The target is a Crinkler (CRN) family protein from Peronosporaceae, with this sequence: MNRIRRYRGTGVDEVNRIDVIMKELEFLRSELAQKKVESSISKYFKEEIFTKDREALLKDGFISKGDYLEIPLTILNARYKQWCIDTGYNRMLRKAIIENIRNDKVDGVVFKYYDGYDKIRVFPS

The starting binder is a nanobody, numbered sequentially along its chain: QVQLVESGGGLVQPGRSLRLSCAASGYISSLDFAAWYRQAPGKQRELVASIDDDGYTDYADSVKGRFTISRDNGKNTVYLQMNSLKPEDTAVYYCNVELFKYWGQGTQVTVSS

Predicted complex (target, then binder):
């Protein structure tokens, strides 16, 4: 395996080696930036919410509001906490859950705030 | 095994107050999550109030501003303070801990003039 050689040359060879290293670092940085670790709340929605039909979600504490279902974050967070315990995924704190839902723009999931109460809406289909 | 005992229900006139209690006995891992549900005759059971491990609360729209959920972990007890009671609050009230795992037997609240 080849290693980077150092020698007392004209200085041009040292610049070329630095450029190669910098390009490799920039490539690795780019790869790491493109790898997104899916949040455990996002996995929770995919595995526990979007896999269930309407009847099952109503039994889990969702309330029908016509075109969408809604659940208090108090209940969702408690179910998510238990799911994290059962699966070993890292539990996110409430503020991070809210920010992740808002920023991830997960289709069919909306955060709502009513005079101090946090709610989660899901839109089936 | 866990037993939940609700108390504090009764017959009251509109505008009065009641305080429901739900005492947990036996082994319970925590009162981090607790909720009160109610079921009126001919209606589905509905969430009235809930409290999570961060201390955040939620209430049904129909009771908001009138009811307050609280807990005392030292007594393994969950409370529902019900003020300004209305006839539509008439129902059997059930406490729930550990996310639907443990339910009480229910306590009747009747609000009638």
């Amino acid at each position: 395996m080849n290693r980077i050689r150092r020698y007392r040359g004209t200085g041009v060879d040292e610049v070329n080696r630095i450029d190669v290293i910098m390009k490799e670092l920039e490539f690795l940085r780019s790869e790491l930036a493109q790898k997104k670790v899916e949040s455990s709340i996002s996995k929770y929605f995919k595995e526990e919410i979007f896999t269930k039909d309407r009847e099952a979600l109503l039994k889990d504490g969702f309330i029908s509001k016509g075109d969408y279902l809604e659940i208090p974050l108090t209940i969702l967070n408690a179910r998510y906490k238990q799911w994290c315990i059962d699966t070993g995924y890292n539990r996110m704190l409430r503020k991070a859950i809210i920010e992740n839902i808002r920023n991830d723009k997960v289709d069919g999931v909306v955060f709502k705030y009513y005079d101090g109460y946090d709610k989660i809406r899901v839109f089936p289909s | 095994q866990v037993q939940l005992v609700e108390s504090g229900g009764g017959l009251v006139q509109p505008g009065r107050s009641l305080r429901l209690s739900c005492a947990a006995s036996g082994y319970i891992s925590s009162l981090d999550f607790a909720a009160w549900y109610r079921q009126a005759p001919g209606k589905q059971r509905e969430l009235v109030a809930s409290i999570d491990d961060d201390g955040y609360t939620d209430y049904a729209d129909s009771v908001k501003g009138r009811f307050t959920i609280s807990r005392d972990n030292g007594k393994n007890t969950v409370y529902l303070q019900m003020n300004s009671l209305k006839p539509e609050d008439t129902a059997v009230y059930y406490c729930n801990v550990e996310l639907f795992k443990y339910w009480g037997q229910g306590t009747q609240v009747t609000v009638s003039s």

The site centres on the target's helical residues T74, I75, N77, A78, R79 and K81, with R91, R94, P72 and Y117 also within reach. It offers a small nonpolar patch among polar and positively charged side chains. All structures and binding effects described here are inferred by computation, not observed in experiments.

What does F33Y+T57H do, when binder F33 rests on target I75 and A78, and binder T57 only grazes target T74 and Y117? It is predicted to impair binding. The mutant cannot be placed reliably on the target, so its contacts offer no explanation.

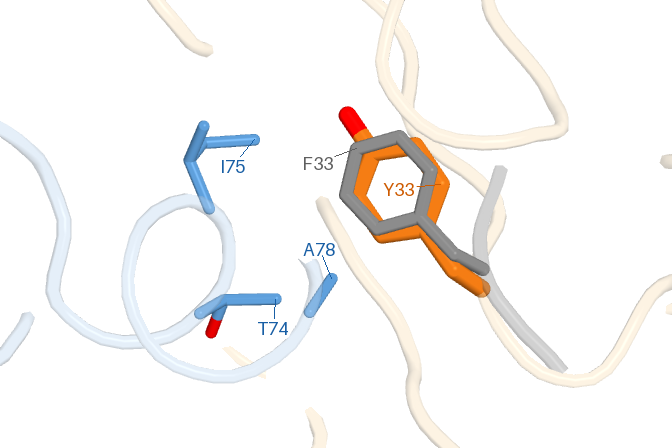
F33Y beside target T74, I75 and A78, with the old side chain gray, the new one orange and target residues blue. Throughout, dashed lines are the polar contacts of just the one model drawn; a bond that most other predictions lack is treated as absent in the text.

Binder D58 lies against target P72 and Y117 and forms a salt bridge with K119. How does D58R fare? Predicted binding is weaker, and no dependable pose emerges. Arginine's length, or its positive charge near the target's lysine, may be responsible.

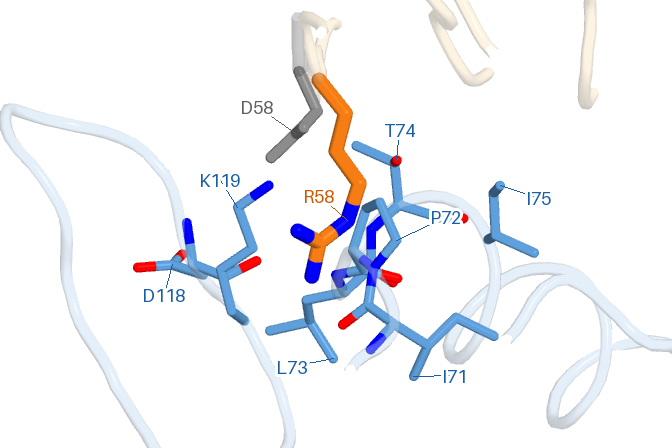
D58R laid onto the earlier design's pose, near target P72, T74 and K119.

What about A34M+D54E+K101T, where binder D54 skims target N77 and R94 and the other two have no lasting contact? This mutant is expected to be a much weaker binder. Its placement is uncertain, and the sparse original contacts do not explain the loss.

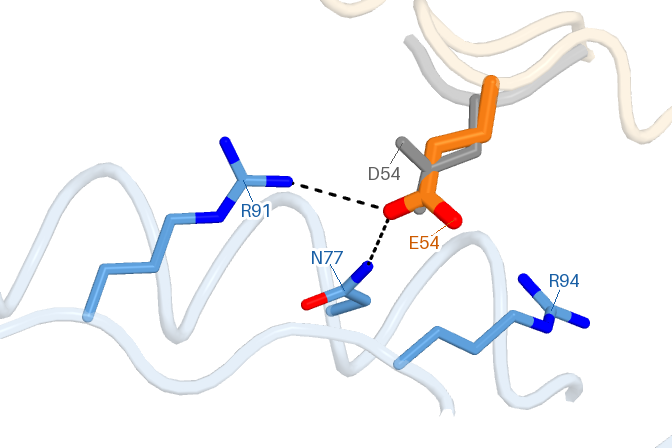
D54E with target N77, R91 and R94.

Binder S50 hydrogen-bonds to target T74, Y56 leans on target R94, and F100 meets target D60 and R79. What follows from S50Q+Y56D+F100D? The combination is predicted to be severely damaging, with no trustworthy pose. Losing aromatic surface and lengthening residue 50 are both plausible causes.

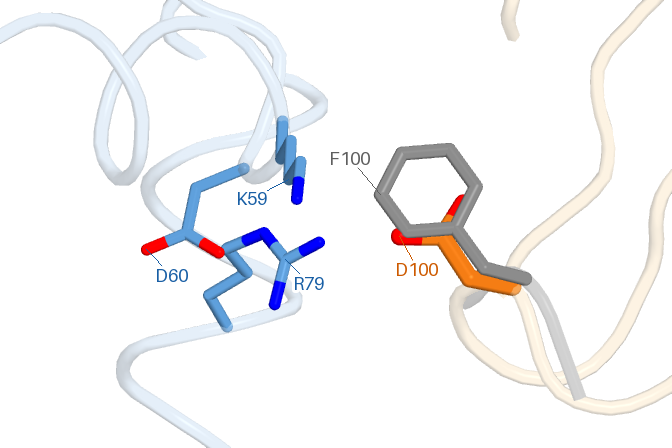
F100D laid onto the earlier design's pose, near target K59, D60 and R79.

How does the binder respond to F33G+D58G+Y59W, which replaces the ring on target I75 and A78, the partner of target K119, and a tyrosine touching target Y117? The modelled interface deteriorates. No clear pose remains, perhaps because the F33 ring is missed, though the three effects cannot be separated.

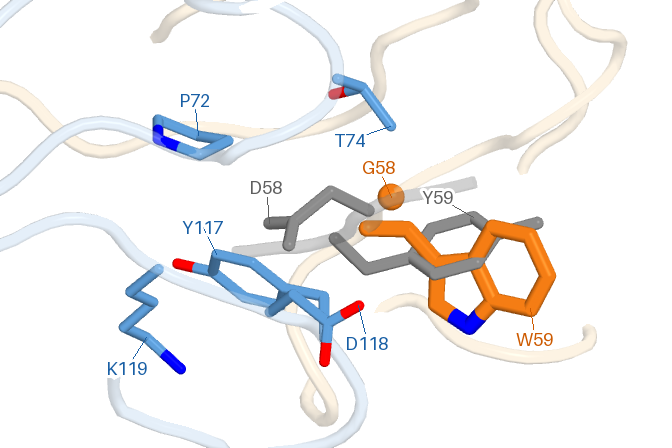
D58G and Y59W with target P72, Y117 and K119.

Binder L99, in CDR3, sits against target A78 and R79, while T57 hardly reaches the target. What does T57H+L99I bring? It is predicted to improve binding and becomes the best design so far. The pose shifts: I99 adds target I75 to its contacts, H57 makes no steady contact, and binder L47 moves from target I75 to Y117. Isoleucine's branching may suit the nonpolar patch, but either mutation could drive the gain.

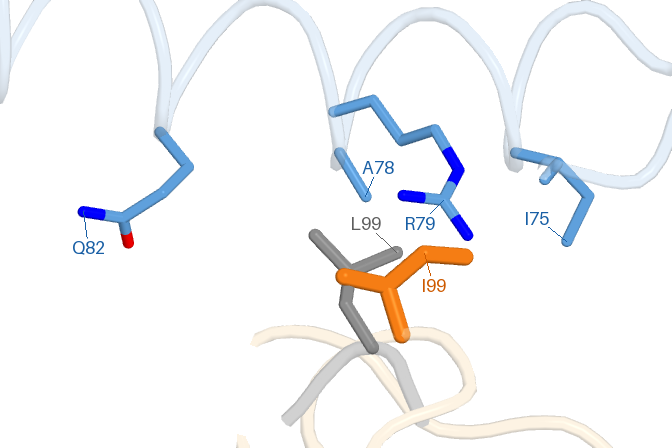
L99I with target I75, A78 and R79.

From this design, what happens with I51G+I99V, which trims a residue brushing target T74 and the one covering target I75, A78 and R79? Predicted binding is weaker. V99 gains a backbone hydrogen bond to target R79 but loses I75, while G51 still only brushes target T74. Glycine may loosen the base of CDR2, so valine cannot take the blame alone.

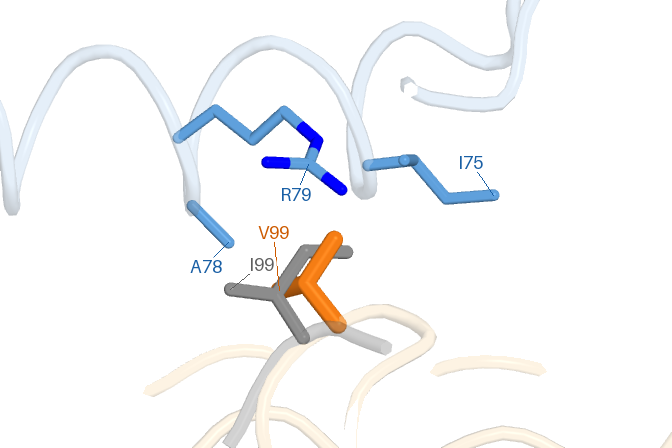
I99V with target I75, A78 and R79.

Binder D53 now touches target A78 and K81, while D54 hydrogen-bonds to target N77 and the R94 backbone, pairs with R91 and contacts L93. Where does D53E+D54M lead? It is predicted to be damaging. In a shifted pose, E53 forms a salt bridge with target R91, but M54 finds no steady partner. Methionine probably cannot replace the aspartate's polar network.

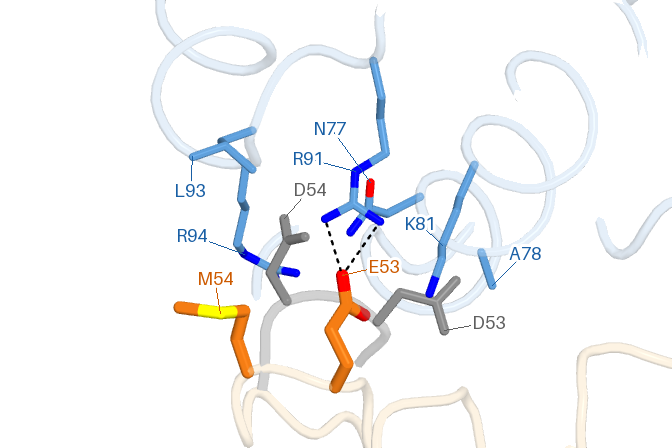
D53E and D54M with target N77, K81, R91 and R94.

What of D52E+E98N+I99A? Binder D52 touches target T74, hydrogen-bonds to N77 and pairs with R94; binder E98 has no steady contact, and I99 covers the nonpolar patch. The modelled interface improves, making this the best design so far. E52 keeps the aspartate's polar links and adds a hydrogen bond to target T74. A99 touches target A78 and makes a backbone hydrogen bond to R79, while binder N98 stays unengaged. Glutamate's reach and alanine's compactness may both help, even though binder D54 loses its bonds to target N77 and R91.

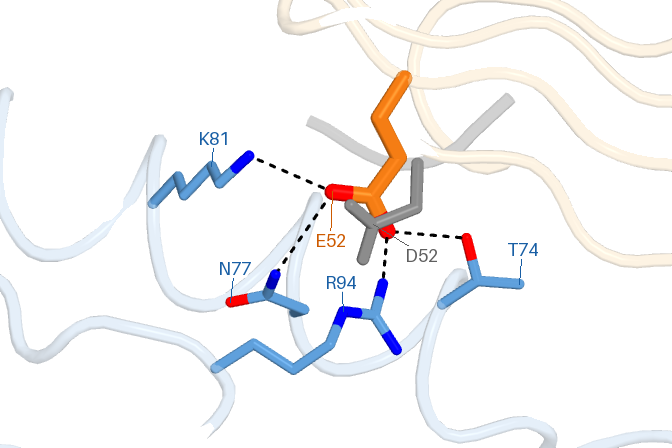
D52E with target T74, N77 and R94.

Binder S50 both touches and hydrogen-bonds to target T74. What does S50P do to this design? It is predicted to impair binding greatly. Proline keeps the contact but not the hydrogen bond, suggesting that the serine hydroxyl matters. Its ring may also strain the backbone.

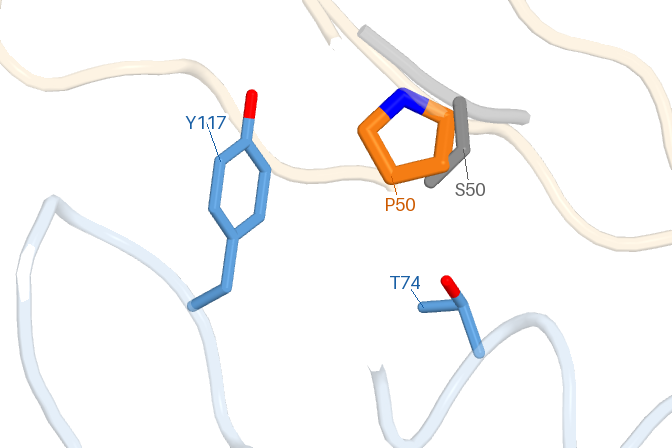
S50P with target T74 and Y117.

How does F33Y fare alone, now that the ring lies across target T74, I75 and A78? The mutant is expected to be a weaker binder. Tyrosine touches the same residues, so the contacts leave this unexplained, although a hydroxyl may be costly to bury here.

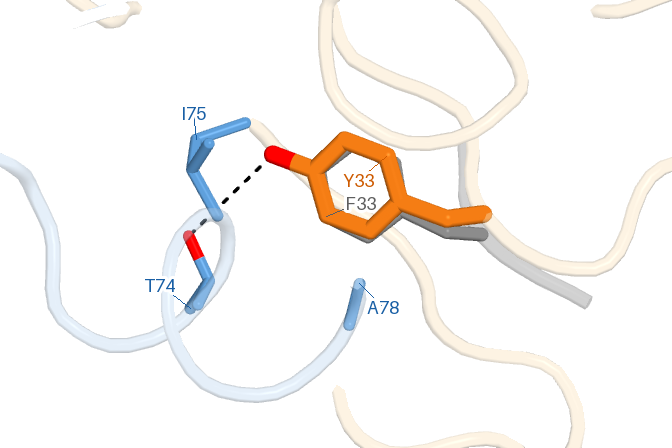
F33Y with target T74, I75 and A78.

And E52L, at the glutamate linking target T74, N77 and R94? The modelled interface deteriorates sharply. Leucine merely grazes target T74, N77 and A78, and its side chain can form neither hydrogen bonds nor a salt bridge. This single mutation argues that the position needs polar chemistry.

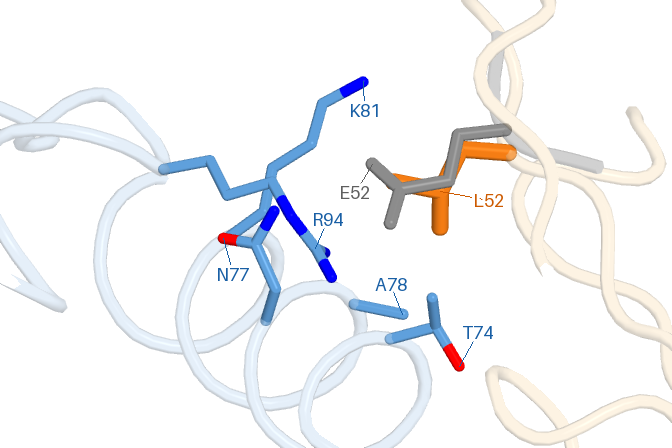
E52L with target T74, N77, A78 and R94.

Binder A99 nestles against target A78, with a backbone hydrogen bond to R79. What comes of A99V? Predicted binding is weaker. V99 has no steady contact, and new backbone hydrogen bonds from binder V48, A49 and A60 to target Y117 do not compensate. A branched side chain may no longer fit this version of the interface.

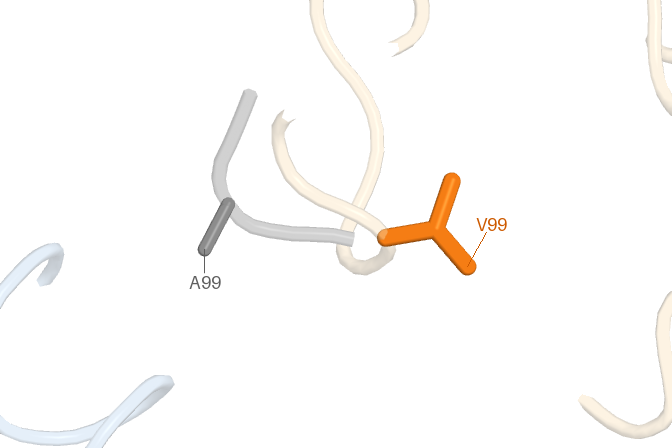
A99V, with the old binder laid onto the new pose and no target residue close enough to draw.

What if A99L returns the starting leucine to that spot beside target A78 and R79? It is predicted to be strongly damaging. Leucine touches both residues, but the backbone hydrogen bond disappears. In this design, alanine probably lets the loop approach more closely.

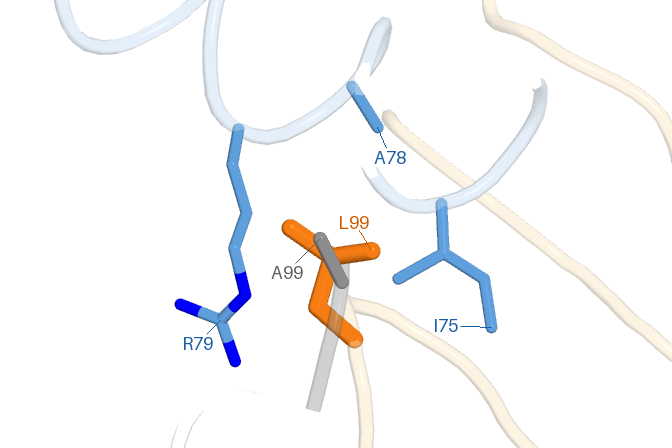
A99L with target I75, A78 and R79.

Binder D58 now simply rests against target Y117. How does an aromatic ring, D58F, fare there? Predicted binding is far weaker, and the mutant has no reliable placement. Together with the arginine result, this suggests that large side chains are unwelcome.

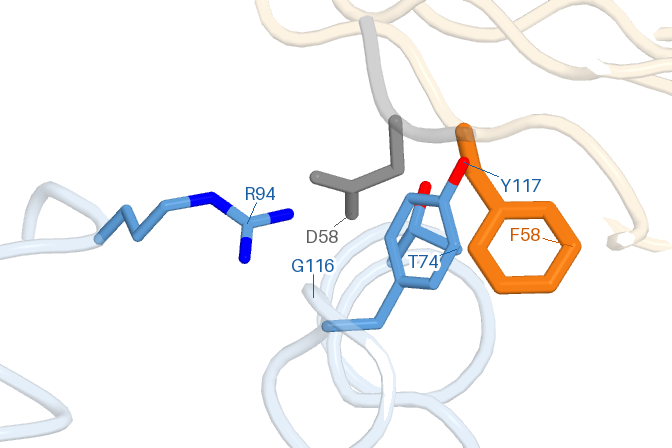
D58F with target T74, R94 and Y117.

What about D58G, which removes that side chain from beside target Y117? It is predicted to be tolerated, with little change, and is not carried forward. Binder G58 and Y59 make backbone hydrogen bonds to target Y117, while binder D61 loses one to target D115. The charge at 58 appears dispensable here.

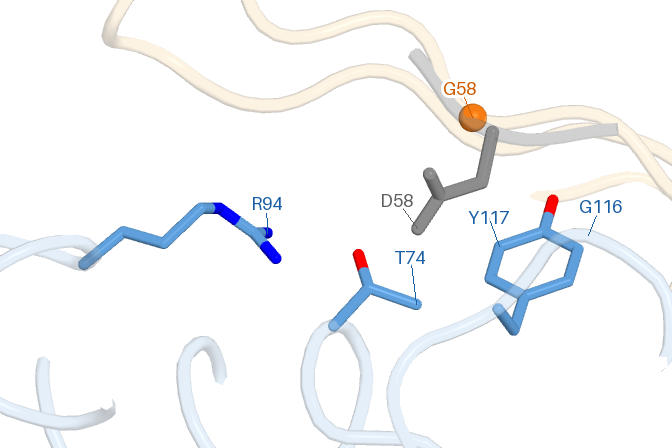
D58G with target T74, R94 and Y117.

Binder K101 has no lasting contact with the target. What does K101S change? It is predicted to be advantageous and gives the best design so far. S101 hydrogen-bonds to target R79, binder Q44 reaches target I63, and binder A99 gains target I75. Serine likely helps by offering arginine a partner while removing a nearby positive charge.

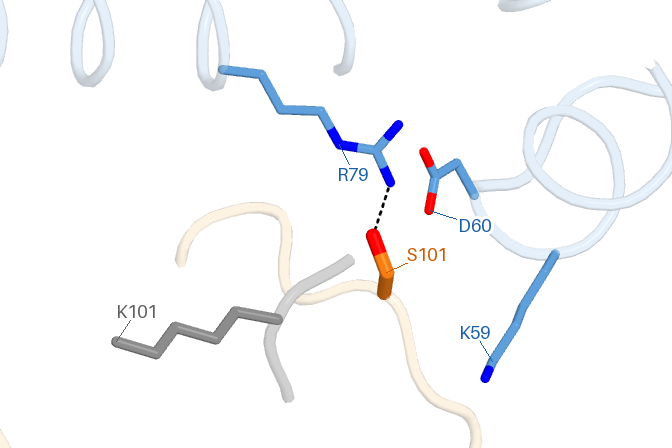
K101S near target K59, D60 and R79, with the old binder laid onto the new pose.

In this design, binder D53 forms a salt bridge with target K81, and binder N96 lightly touches target I75. What results from D53R+N96A? The mutant is expected to be a much weaker binder. Neither new residue holds a contact, and binder E52 loses its hydrogen bond to target N77. Charge reversal beside the target's lysine is a likely cause, though it is not tested alone.

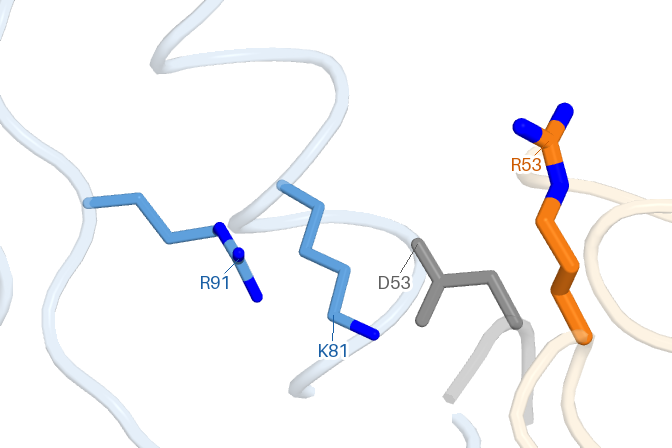
D53R with target K81 and R91.

How does S50R+D53N+N96T fare, changing the residues that meet target T74, K81 and I75, respectively? It is predicted to impair binding severely. The binder adopts a different pose, in which none of the three engages steadily. Losing both the serine's hydrogen bond and the aspartate's charge may unseat CDR2.

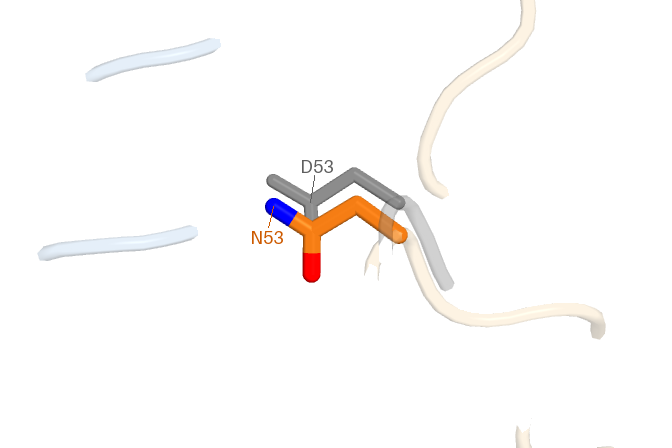
D53N, with the old binder laid onto the new pose and no target residue near enough to draw.

The best design overall carries D52E+T57H+E98N+L99A+K101S relative to the start. Its predicted binding is far stronger, and its interface is modelled with moderate confidence.

Its sequence is: QVQLVESGGGLVQPGRSLRLSCAASGYISSLDFAAWYRQAPGKQRELVASIEDDGYHDYADSVKGRFTISRDNGKNTVYLQMNSLKPEDTAVYYCNVNAFSYWGQGTQVTVSS

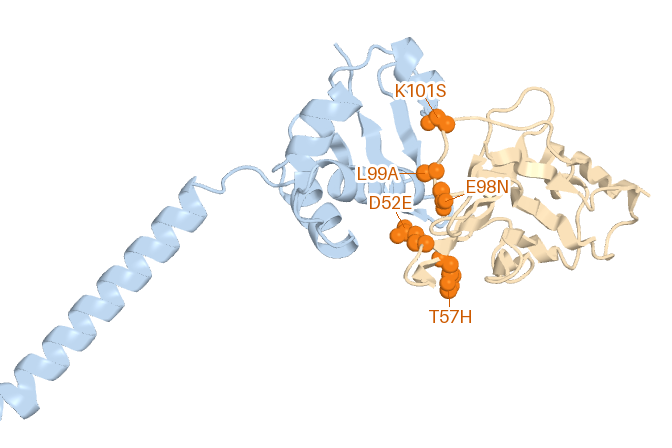
The final complex, with the target pale blue, the binder pale orange and side chains that differ from the start as orange spheres.

Against this target, the predictions favor a polar, acidic CDR2: serine at 50 for target T74, glutamate at 52 for target T74, N77 and R94, and aspartate at 53 for target K81, although the evidence at 53 comes only from combined mutations. They favor phenylalanine at binder position 33 over target I75 and A78. In CDR3, they favor small residues facing target R79, with alanine at 99 allowing a backbone hydrogen bond and serine at 101 supplying a hydroxyl. Binder L47, Y56 and D58 add contacts with target P72, R94 and Y117, and the framework's Q44 and D61 reach the target's loops. The predictions argue against large side chains at binder positions 58 and 99, tyrosine at 33, proline at 50, leucine at 52, and probably any loss of negative charge at 53.